Designing a nanobody against a YhbY family RNA-binding protein

Target, a YhbY family RNA-binding protein from Erysipelotrichia: MLSNKDRQELFALSNKLKIRYIIGKDNLSAKVFEMLDKALTANELIKVSINKHAEGEVEFFAKSISEKLGCFLIKIVGRTIVLYRQSPKRKVK

Starting nanobody, numbered sequentially along the chain: EVQLVESGGGLVQTGDSLRLSCAASGSIISIARPAWFRQAPGKQRELVARVINEGSTYYADFAKVRFTISRDTAKQTVYLQMSSLRPEDTAVYYCAVRIAFFEYWGQGTQVTVSS

This is the structural model for those sequences.
Amino acid sequence: MLSNKDRQELFALSNKLKIRYIIGKDNLSAKVFEMLDKALTANELIKVSINKHAEGEVEFFAKSISEKLGCFLIKIVGRTIVLYRQSPKRKVK
Amino acid sequence: EVQLVESGGGLVQTGDSLRLSCAASGSIISIARPAWFRQAPGKQRELVARVINEGSTYYADFAKVRFTISRDTAKQTVYLQMSSLRPEDTAVYYCAVRIAFFEYWGQGTQVTVSS
């Protein structure tokens, strides 16, 4: 699936991302999962920050999201999670 | 930074075959969606073929029968095998790879098909 080399390249690319998604007081509600699912479908590689209003450790959010949405956890840096999922809806051209 | 270097272009005759190669830096080909584009003089660049998800591949109508895109992840190389070449295939051919929102381009290699 993803090799260590693939993960290293994806993490390096994530440093160029302009948009960061935030999880706060809503934690991992259905609405938050829907937002992240759409973000992964549109962008494939995303950053998600877990702010102080969220209840739980960043590792809990990382595991829960990756399992629920079927995406890869690329890296955790502080309270920011880098996630990846190839999208079948990406434009060919 | 991802770099792509095309090779294999040149002057050939109508009916010839030619294989273009695109060497990629790093270990990106397994996670990328590699493609070939072409641009004839005075025309807009057009997609020739792209590897999509899970071995699925798109070909433009003009390429479906005569061209084959492939890759070798061990060599980090993408290929375009062209057969039954025609003068209208004359163009600069570009290798491109897409990873997520990022797209990288090679410098292009000239293919000229004489009648």
């Amino acid at each position: 699936m993803l090799s260590n080399k693939d993960r290293q390249e994806l993490f390096a690319l994530s440093n160029k991302l302009k948009i960061r998604y935030i999880i706060g007081k809503d934690n991992l509600s259905a609405k938050v999962f829907e937002m992240l699912d759409k973000a992964l479908t549109a962008n494939e590689l995303i950053k998600v920050s877990i702010n102080k209003h969220a209840e739980g450790e960043v590792e809990f959010f990382a595991k829960s999201i990756s399992e629920k949405l079927g995406c890869f956890l690329i890296k955790i840096v502080g309270r920011t999670i880098v996630l990846y999922r190839q999208s079948p809806k990406r434009k060919v051209k | 930074e991802v770099q792509l270097v095309e090779s294999g272009g040149g002057l050939v005759q109508t009916g010839d075959s030619l294989r273009l190669s695109c060497a990629a830096s790093g270990s990106i080909i397994s996670i990328a969606r590699p493609a070939w584009f072409r641009q004839a003089p005075g025309k807009q660049r057009e997609l020739v073929a792209r590897v999509i998800n899970e071995g699925s591949t798109y070909y433009a109508d003009f390429a479906k029968v005569r061209f084959t895109i492939s890759r070798d992840t061990a060599k980090q190389t993408v290929y375009l095998q062209m057969s039954s070449l025609r003068p209208e295939d004359t163009a600069v051919y570009y290798c491109a790879v897409r990873i997520a929102f990022f797209e990288y381009w090679g410098q292009g290699t000239q293919v000229t098909v004489s009648s």

All structures and binding outcomes described here are computed predictions, and none is an experimental measurement.

1. Q: In the nanobody's CDR3 loop, F101 rests against target N43. What does the replacement F101Q do? A: The candidate is predicted to bind far better and becomes the current lead. Q101 still touches N43 and adds a hydrogen bond to the backbone of target L45. Its amide probably suits this polar spot better than a phenyl ring does. Elsewhere, binder E1 gains a salt bridge with target K16, while binder R50 and Y58 lose contacts with target V92.

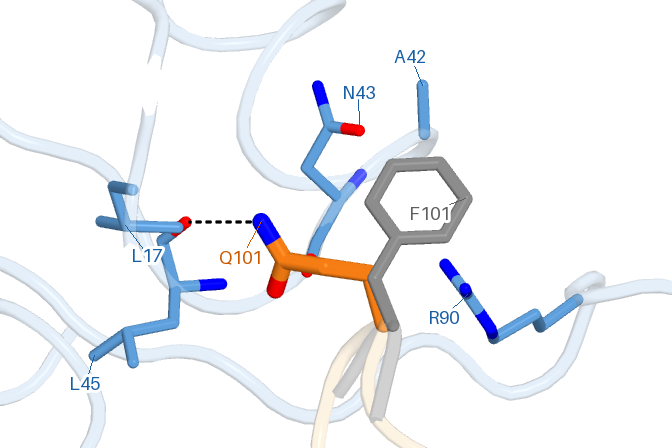
F101Q near target L17, N43, L45 and R90, with the old side chain gray, the new one orange and target residues blue. Throughout, dashed lines are the polar contacts of just the one model drawn; a bond that most other predictions lack is treated as absent in the text.

2. Q: Next door, binder A100 sets its methyl group against target L45. How does A100K fare? A: It ranks far worse, so alanine stays. The prediction yields no reliable bound arrangement, leaving no new contacts to interpret. A long, charged side chain may be hard to accommodate in this nonpolar spot.

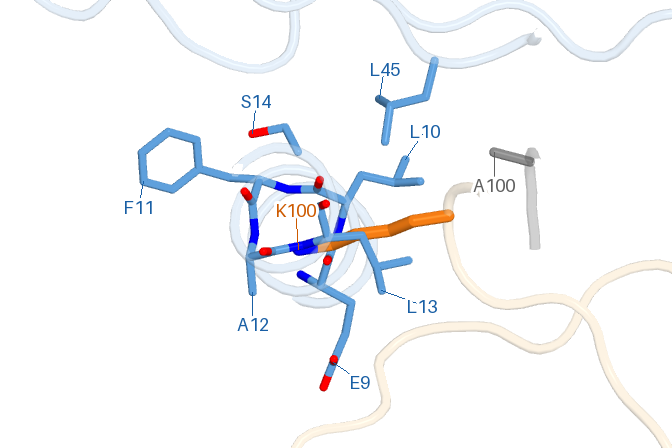
A100K laid onto the earlier design's pose, near target L10, L13 and L45.

3. Q: In CDR1, binder S30 forms a hydrogen bond with target D6. What follows from S30D? A: Predicted binding is about the same, and the replacement is not kept. The hydrogen bond gives way to two neighboring negative charges, while binder L47 picks up a contact with target V92. The contacts do not explain why the charge pairing costs so little.

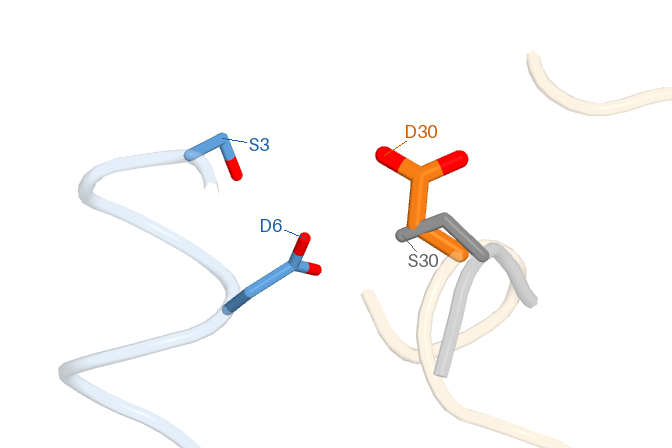
S30D beside target S3 and D6.

4. Q: Binder S27 in CDR1 touches target K5, and binder A100 touches target L45. What happens with S27K+A100F? A: The candidate is expected to be a far weaker binder and is dropped. It cannot be placed on the target with confidence. Lysine could repel K5, and phenylalanine could crowd L45, but the effects of the two replacements cannot be separated here.

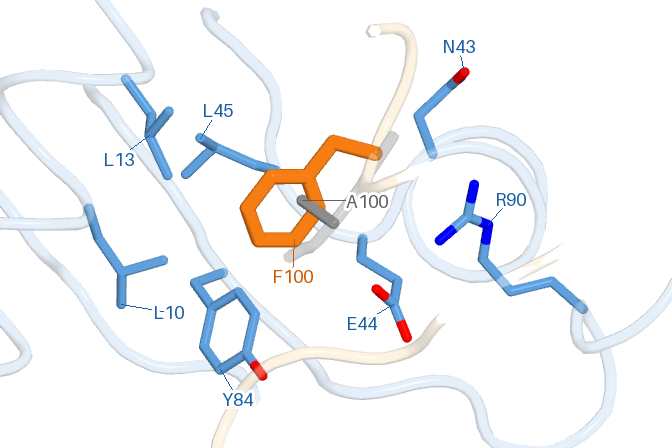
A100F among target L10, L13, E44, L45 and Y84.

5. Q: Binder R98 in CDR3 lies close to target R90, another positive residue. What is the effect of R98D? A: It comes out behind in the prediction, leaving the current lead unchanged. D98 does form a salt bridge with R90, so the contacts alone do not account for the loss. One possibility is that stripping water from the carboxylate costs more than the bridge returns.

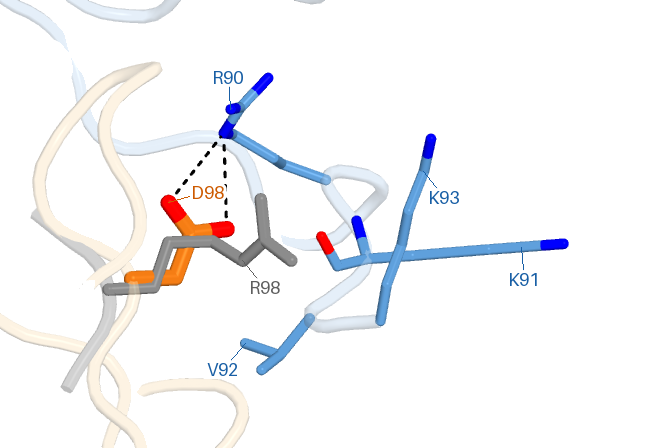
R98D with target R90, K91, V92 and K93.

6. Q: Binder R33 in CDR1 makes a salt bridge with target E44, bonds to the backbone of target S87 and sits near the positive target R90. Where does R33I rank? A: It ranks about level with the current lead and is not adopted. Isoleucine gives up both polar links and leans against R90. Relief from charge repulsion, together with the new packing, may offset what is lost.

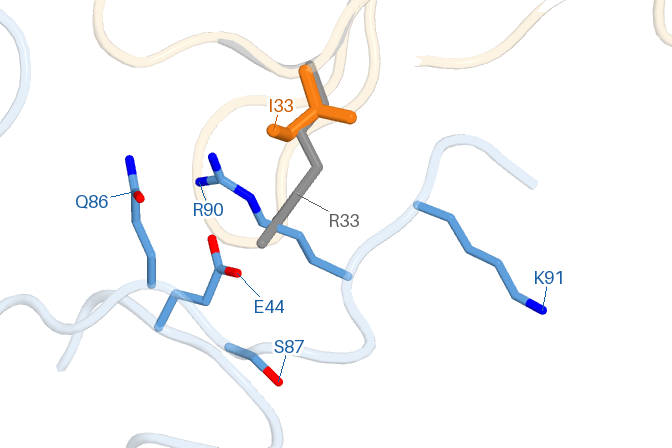
R33I near target E44, Q86, S87 and R90.

7. Q: Binder R98 still has its positive charge near target R90. What does R98I bring? A: This candidate is predicted to bind better and becomes the current lead. I98 nestles against target K91 and V92. Binder F37 also reaches V92, and binder R50 regains a hydrogen bond to that residue's backbone, although it now lies near the charge of K91. Since isoleucine outranks both arginine and aspartate, position 98 seems to favor nonpolar packing over either charge.

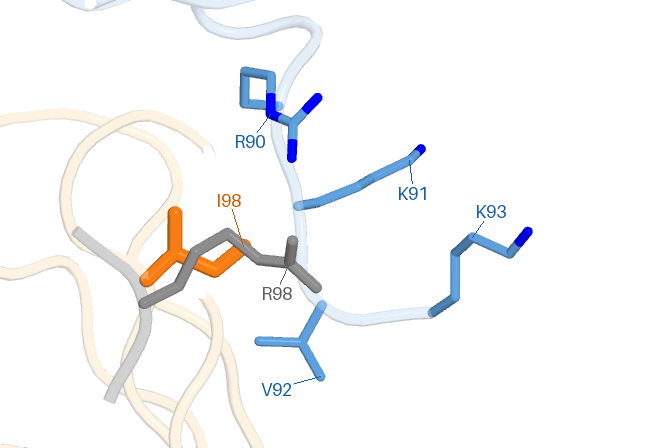
R98I alongside target R90, K91, V92 and K93.

8. Q: In CDR2, binder R50 lies against the like-charged target K91 and bonds to the backbone of target V92. How does R50L compare? A: It is expected to hurt binding, and arginine stays. Leucine touches V92 but loses the hydrogen bond and the K91 contact. Binder A96, I98 and A100 also lose packing, which suggests that the long arginine helps seat CDR3 on the target.

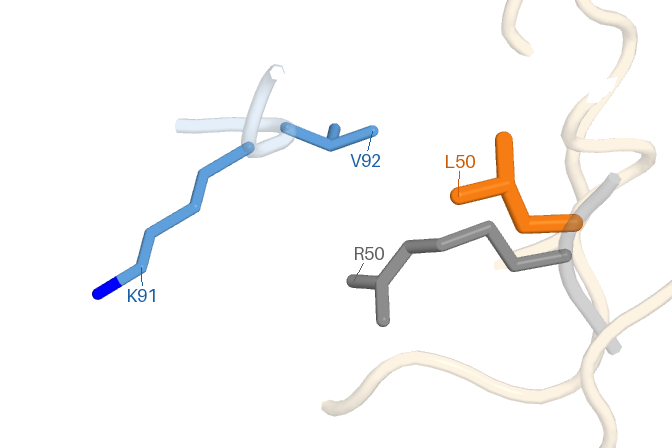
R50L next to target K91 and V92.

9. Q: In CDR3, binder F102 lies across target L13, K16 and L17, while binder Y104 only grazes L13 and K16. What comes of F102Y+Y104F? A: The pair ranks worse and is set aside. Y102 bonds to the backbone of L13 and still touches L13 and K16, but no longer L17. F104 just brushes L13, and binder A96 and E103 lose contact with target V92. Poorer nonpolar packing may be responsible, though neither replacement can be blamed alone.

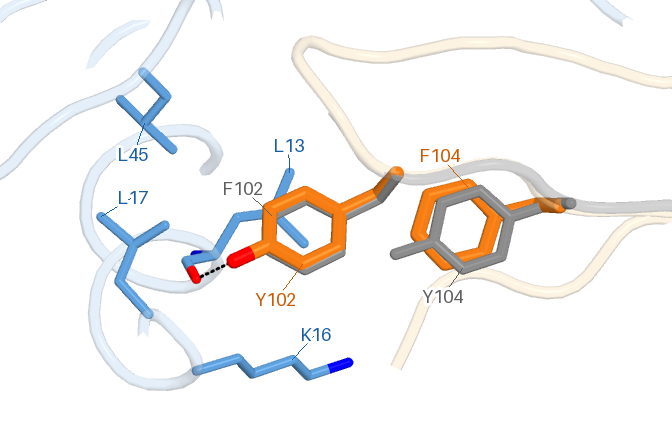
F102Y+Y104F with target L13, K16, L17 and L45.

10. Q: Binder R50 remains against target K91, with its hydrogen bond to the backbone of target V92. What does reversing its charge with R50E do? A: The candidate is predicted to bind worse and is not kept. E50 hardly reaches K91 and forms no salt bridge. Binder R33 loses its bond to target S87, although binder Q101 gains one to target N43. Taken with the leucine result, this suggests that arginine's reach matters more than its charge mismatch.

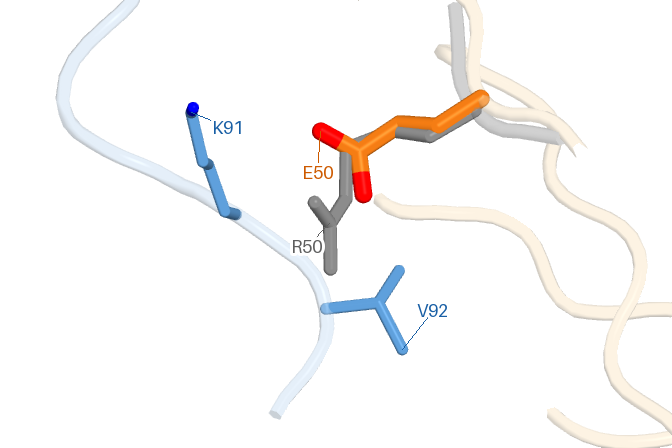
R50E near target K91 and V92.

11. Q: Binder I28 in CDR1 skims target E9, and binder E103 in CDR3 touches target V92. How does I28V+E103D turn out? A: It comes out ahead in the prediction, and both replacements enter the current lead. V28 still only skims E9. D103 keeps the V92 contact, forms a salt bridge with target R90, and both touches target K93 and bonds to its backbone. The backbone of binder F102 also bonds to R90, while binder R50 loses its bond to V92. The contacts point toward D103, but this candidate alone cannot assign the credit.

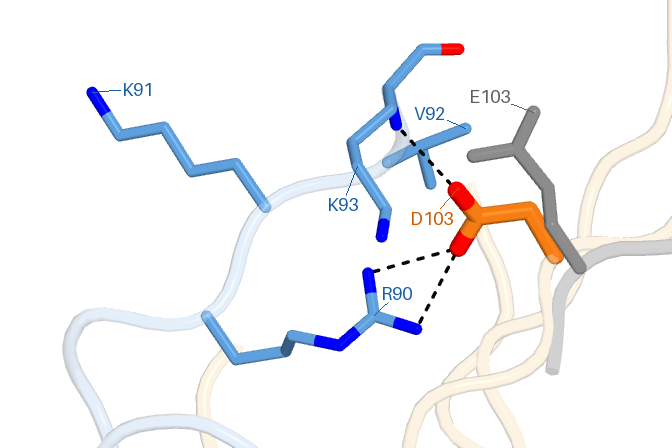
E103D beside target R90, K91, V92 and K93.

12. Q: Binder I99 in CDR3 sits against L13 on a target helix. What is predicted for I99F? A: The candidate is expected to be a much weaker binder, so isoleucine remains. The ring touches target E9 and L10 as well as L13. However, binder F102 loses target L17, and the hydrogen bond from binder S27 moves from target K5 to E9. The extra bulk probably displaces its neighbors, so touching more of the target need not mean fitting it better.

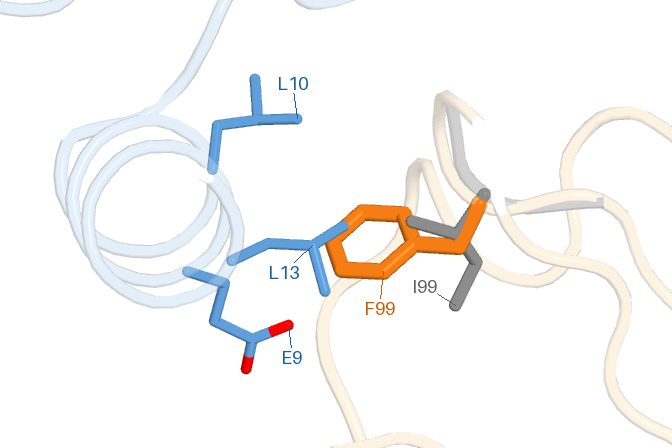
I99F with target E9, L10 and L13.

13. Q: The ring of binder F102 covers target L13, K16 and L17, and its backbone bonds to target R90. What happens with F102N? A: It ranks worse and is discarded. N102 retains only the backbone bond. New hydrogen bonds appear elsewhere, but binder I99 loses L13, and binder Q101 loses its links to target N43 and L45. A small polar side chain apparently cannot stand in for the ring on this largely nonpolar patch.

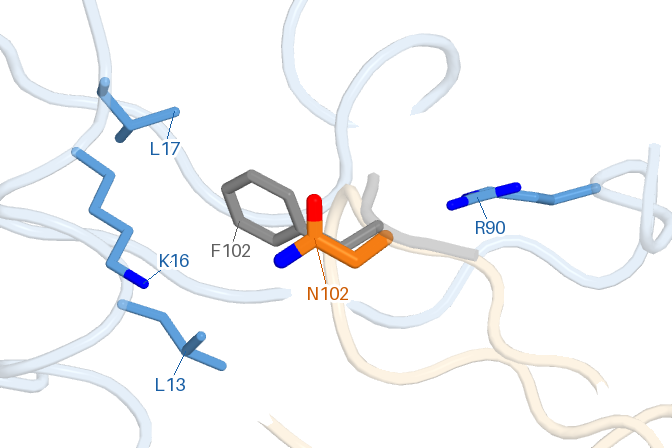
F102N near target L13, K16, L17 and R90.

14. Q: Binder A100 touches target L45, and its backbone now bonds to target R90. What does removing its methyl group with A100G do? A: The candidate is predicted to bind far worse, and the current lead stands. Glycine keeps the R90 bond but loses L45, while binder Q101 gains a backbone bond with target N43. The missing methyl may leave a gap, and glycine's flexibility may make the loop harder to hold in its bound shape.

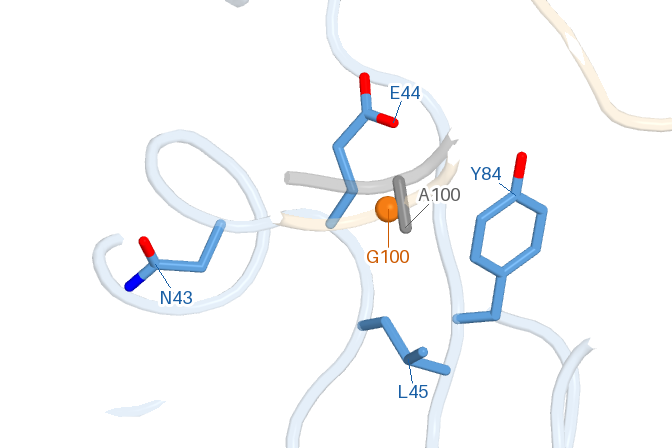
A100G among target N43, E44, L45 and Y84.

15. Q: With binder A100 again touching target L45 and bonded to target R90, how does A100P fare? A: It comes out far behind in the prediction and is dropped. Proline contacts target L13, E44, L45 and Y84 but loses the R90 bond, as binder I99 and R50 form their own. Binder E1 loses its salt bridge with target K16, and binder R50 leaves target K91. The rigid ring may distort the loop, in a site that seems to suit alanine's size and backbone shape closely.

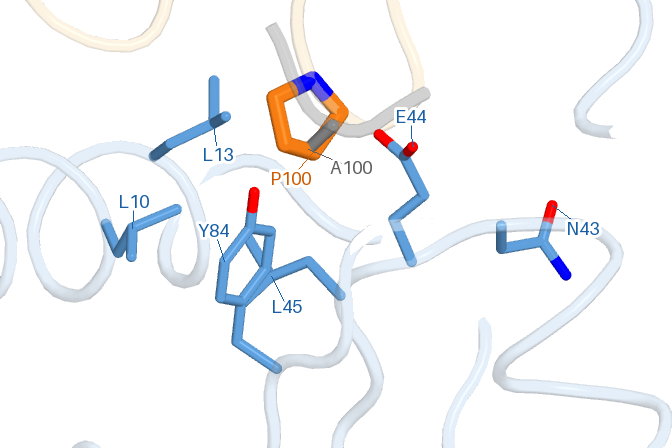
A100P with target L13, E44, L45 and Y84.

16. Q: Binder Q101 touches target L17 and N43, bonds to the backbone of target L45, and uses its own backbone to bond to target R90. What follows from Q101K? A: It is expected to hurt binding, so glutamine stays. Lysine preserves the packing and the R90 bond, and adds a backbone bond with N43, but the L45 bond disappears. Phenylalanine lacks that bond too, which supports the idea that it underlies glutamine's advantage.

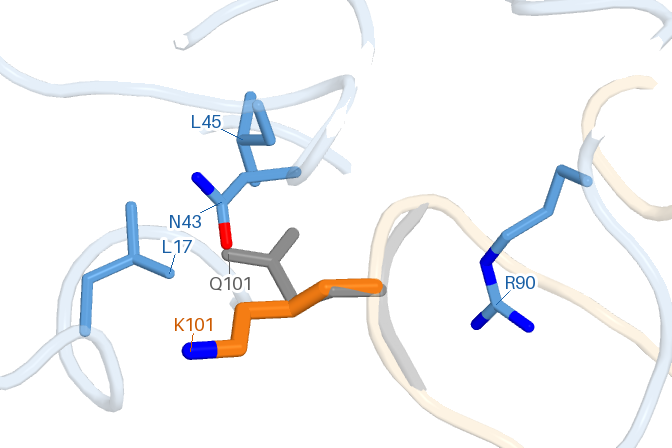
Q101K beside target L17, N43, L45 and R90.

17. Q: Binder D103 has a salt bridge with target R90, touches target V92 and K93, and bonds to the K93 backbone. Where does D103E rank, with binder V28 left in place? A: It ranks worse, and aspartate is retained. Glutamate keeps the V92 contact and the K93 bond but loses the salt bridge, and the backbones of binder A100 and F102 let go of R90. This isolates a benefit of aspartate, whose shorter side chain probably holds R90 where the loop can reach it.

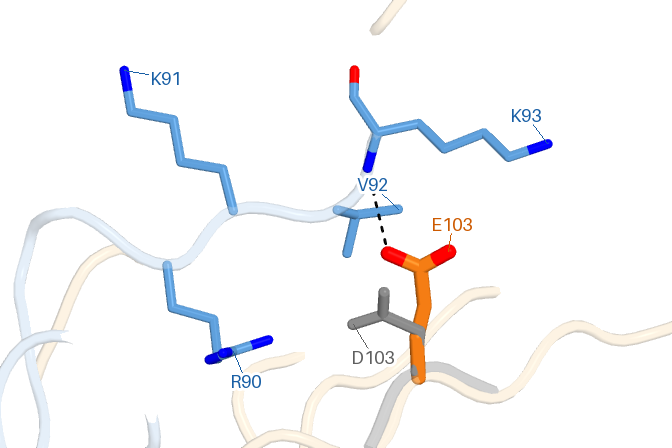
D103E near target R90, K91, V92 and K93.

18. Q: Binder S27 touches target K5 and forms a hydrogen bond with it. What is the effect of S27R? A: Predicted binding is essentially unchanged, and the current lead keeps serine. Arginine loses both interactions and puts a positive charge near K5. As with S30D, this part of CDR1 seems tolerant, perhaps because water screens the charges.

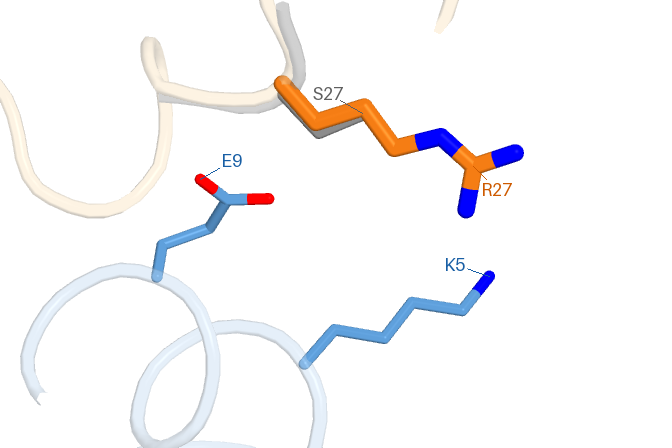
S27R with target K5 and E9.

The best design overall is candidate 11, which carries I28V+R98I+F101Q+E103D and is predicted to bind far better than the starting nanobody, with a confidently modelled interface.

Final sequence: EVQLVESGGGLVQTGDSLRLSCAASGSVISIARPAWFRQAPGKQRELVARVINEGSTYYADFAKVRFTISRDTAKQTVYLQMSSLRPEDTAVYYCAVIIAQFDYWGQGTQVTVSS

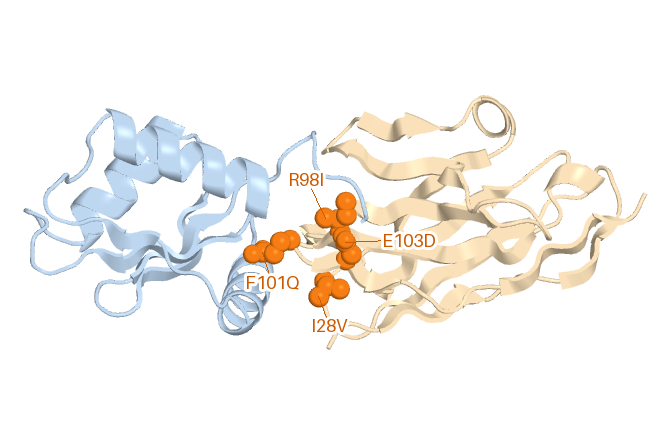
The whole final complex, with the target pale blue, the binder pale orange and the side chains that differ from the start as orange spheres.

The predictions favor a binder whose CDR3 spans two target surfaces: the patch around L13, L17, N43 and L45, and the loop from R90 to K93. Facing the patch, they favor isoleucine at binder position 99, alanine at 100, a glutamine at 101 that bonds to the target backbone, and a nonpolar phenyl ring at 102. Facing the loop, they favor a hydrophobic isoleucine at 98 and a short, acidic aspartate at 103 that pairs with target R90, supported by the long arginine at 50 in CDR2.

They weigh most heavily against replacing binder A100 or putting a bulky ring at 99 or 101. They also discourage adding acids merely because the target loop is positive, since negative charge is expected to hurt at binder positions 50 and 98. The single replacements at 27, 30 and 33 in CDR1 make little difference, so the modelled gains seem to rest mainly on how closely CDR3 fits.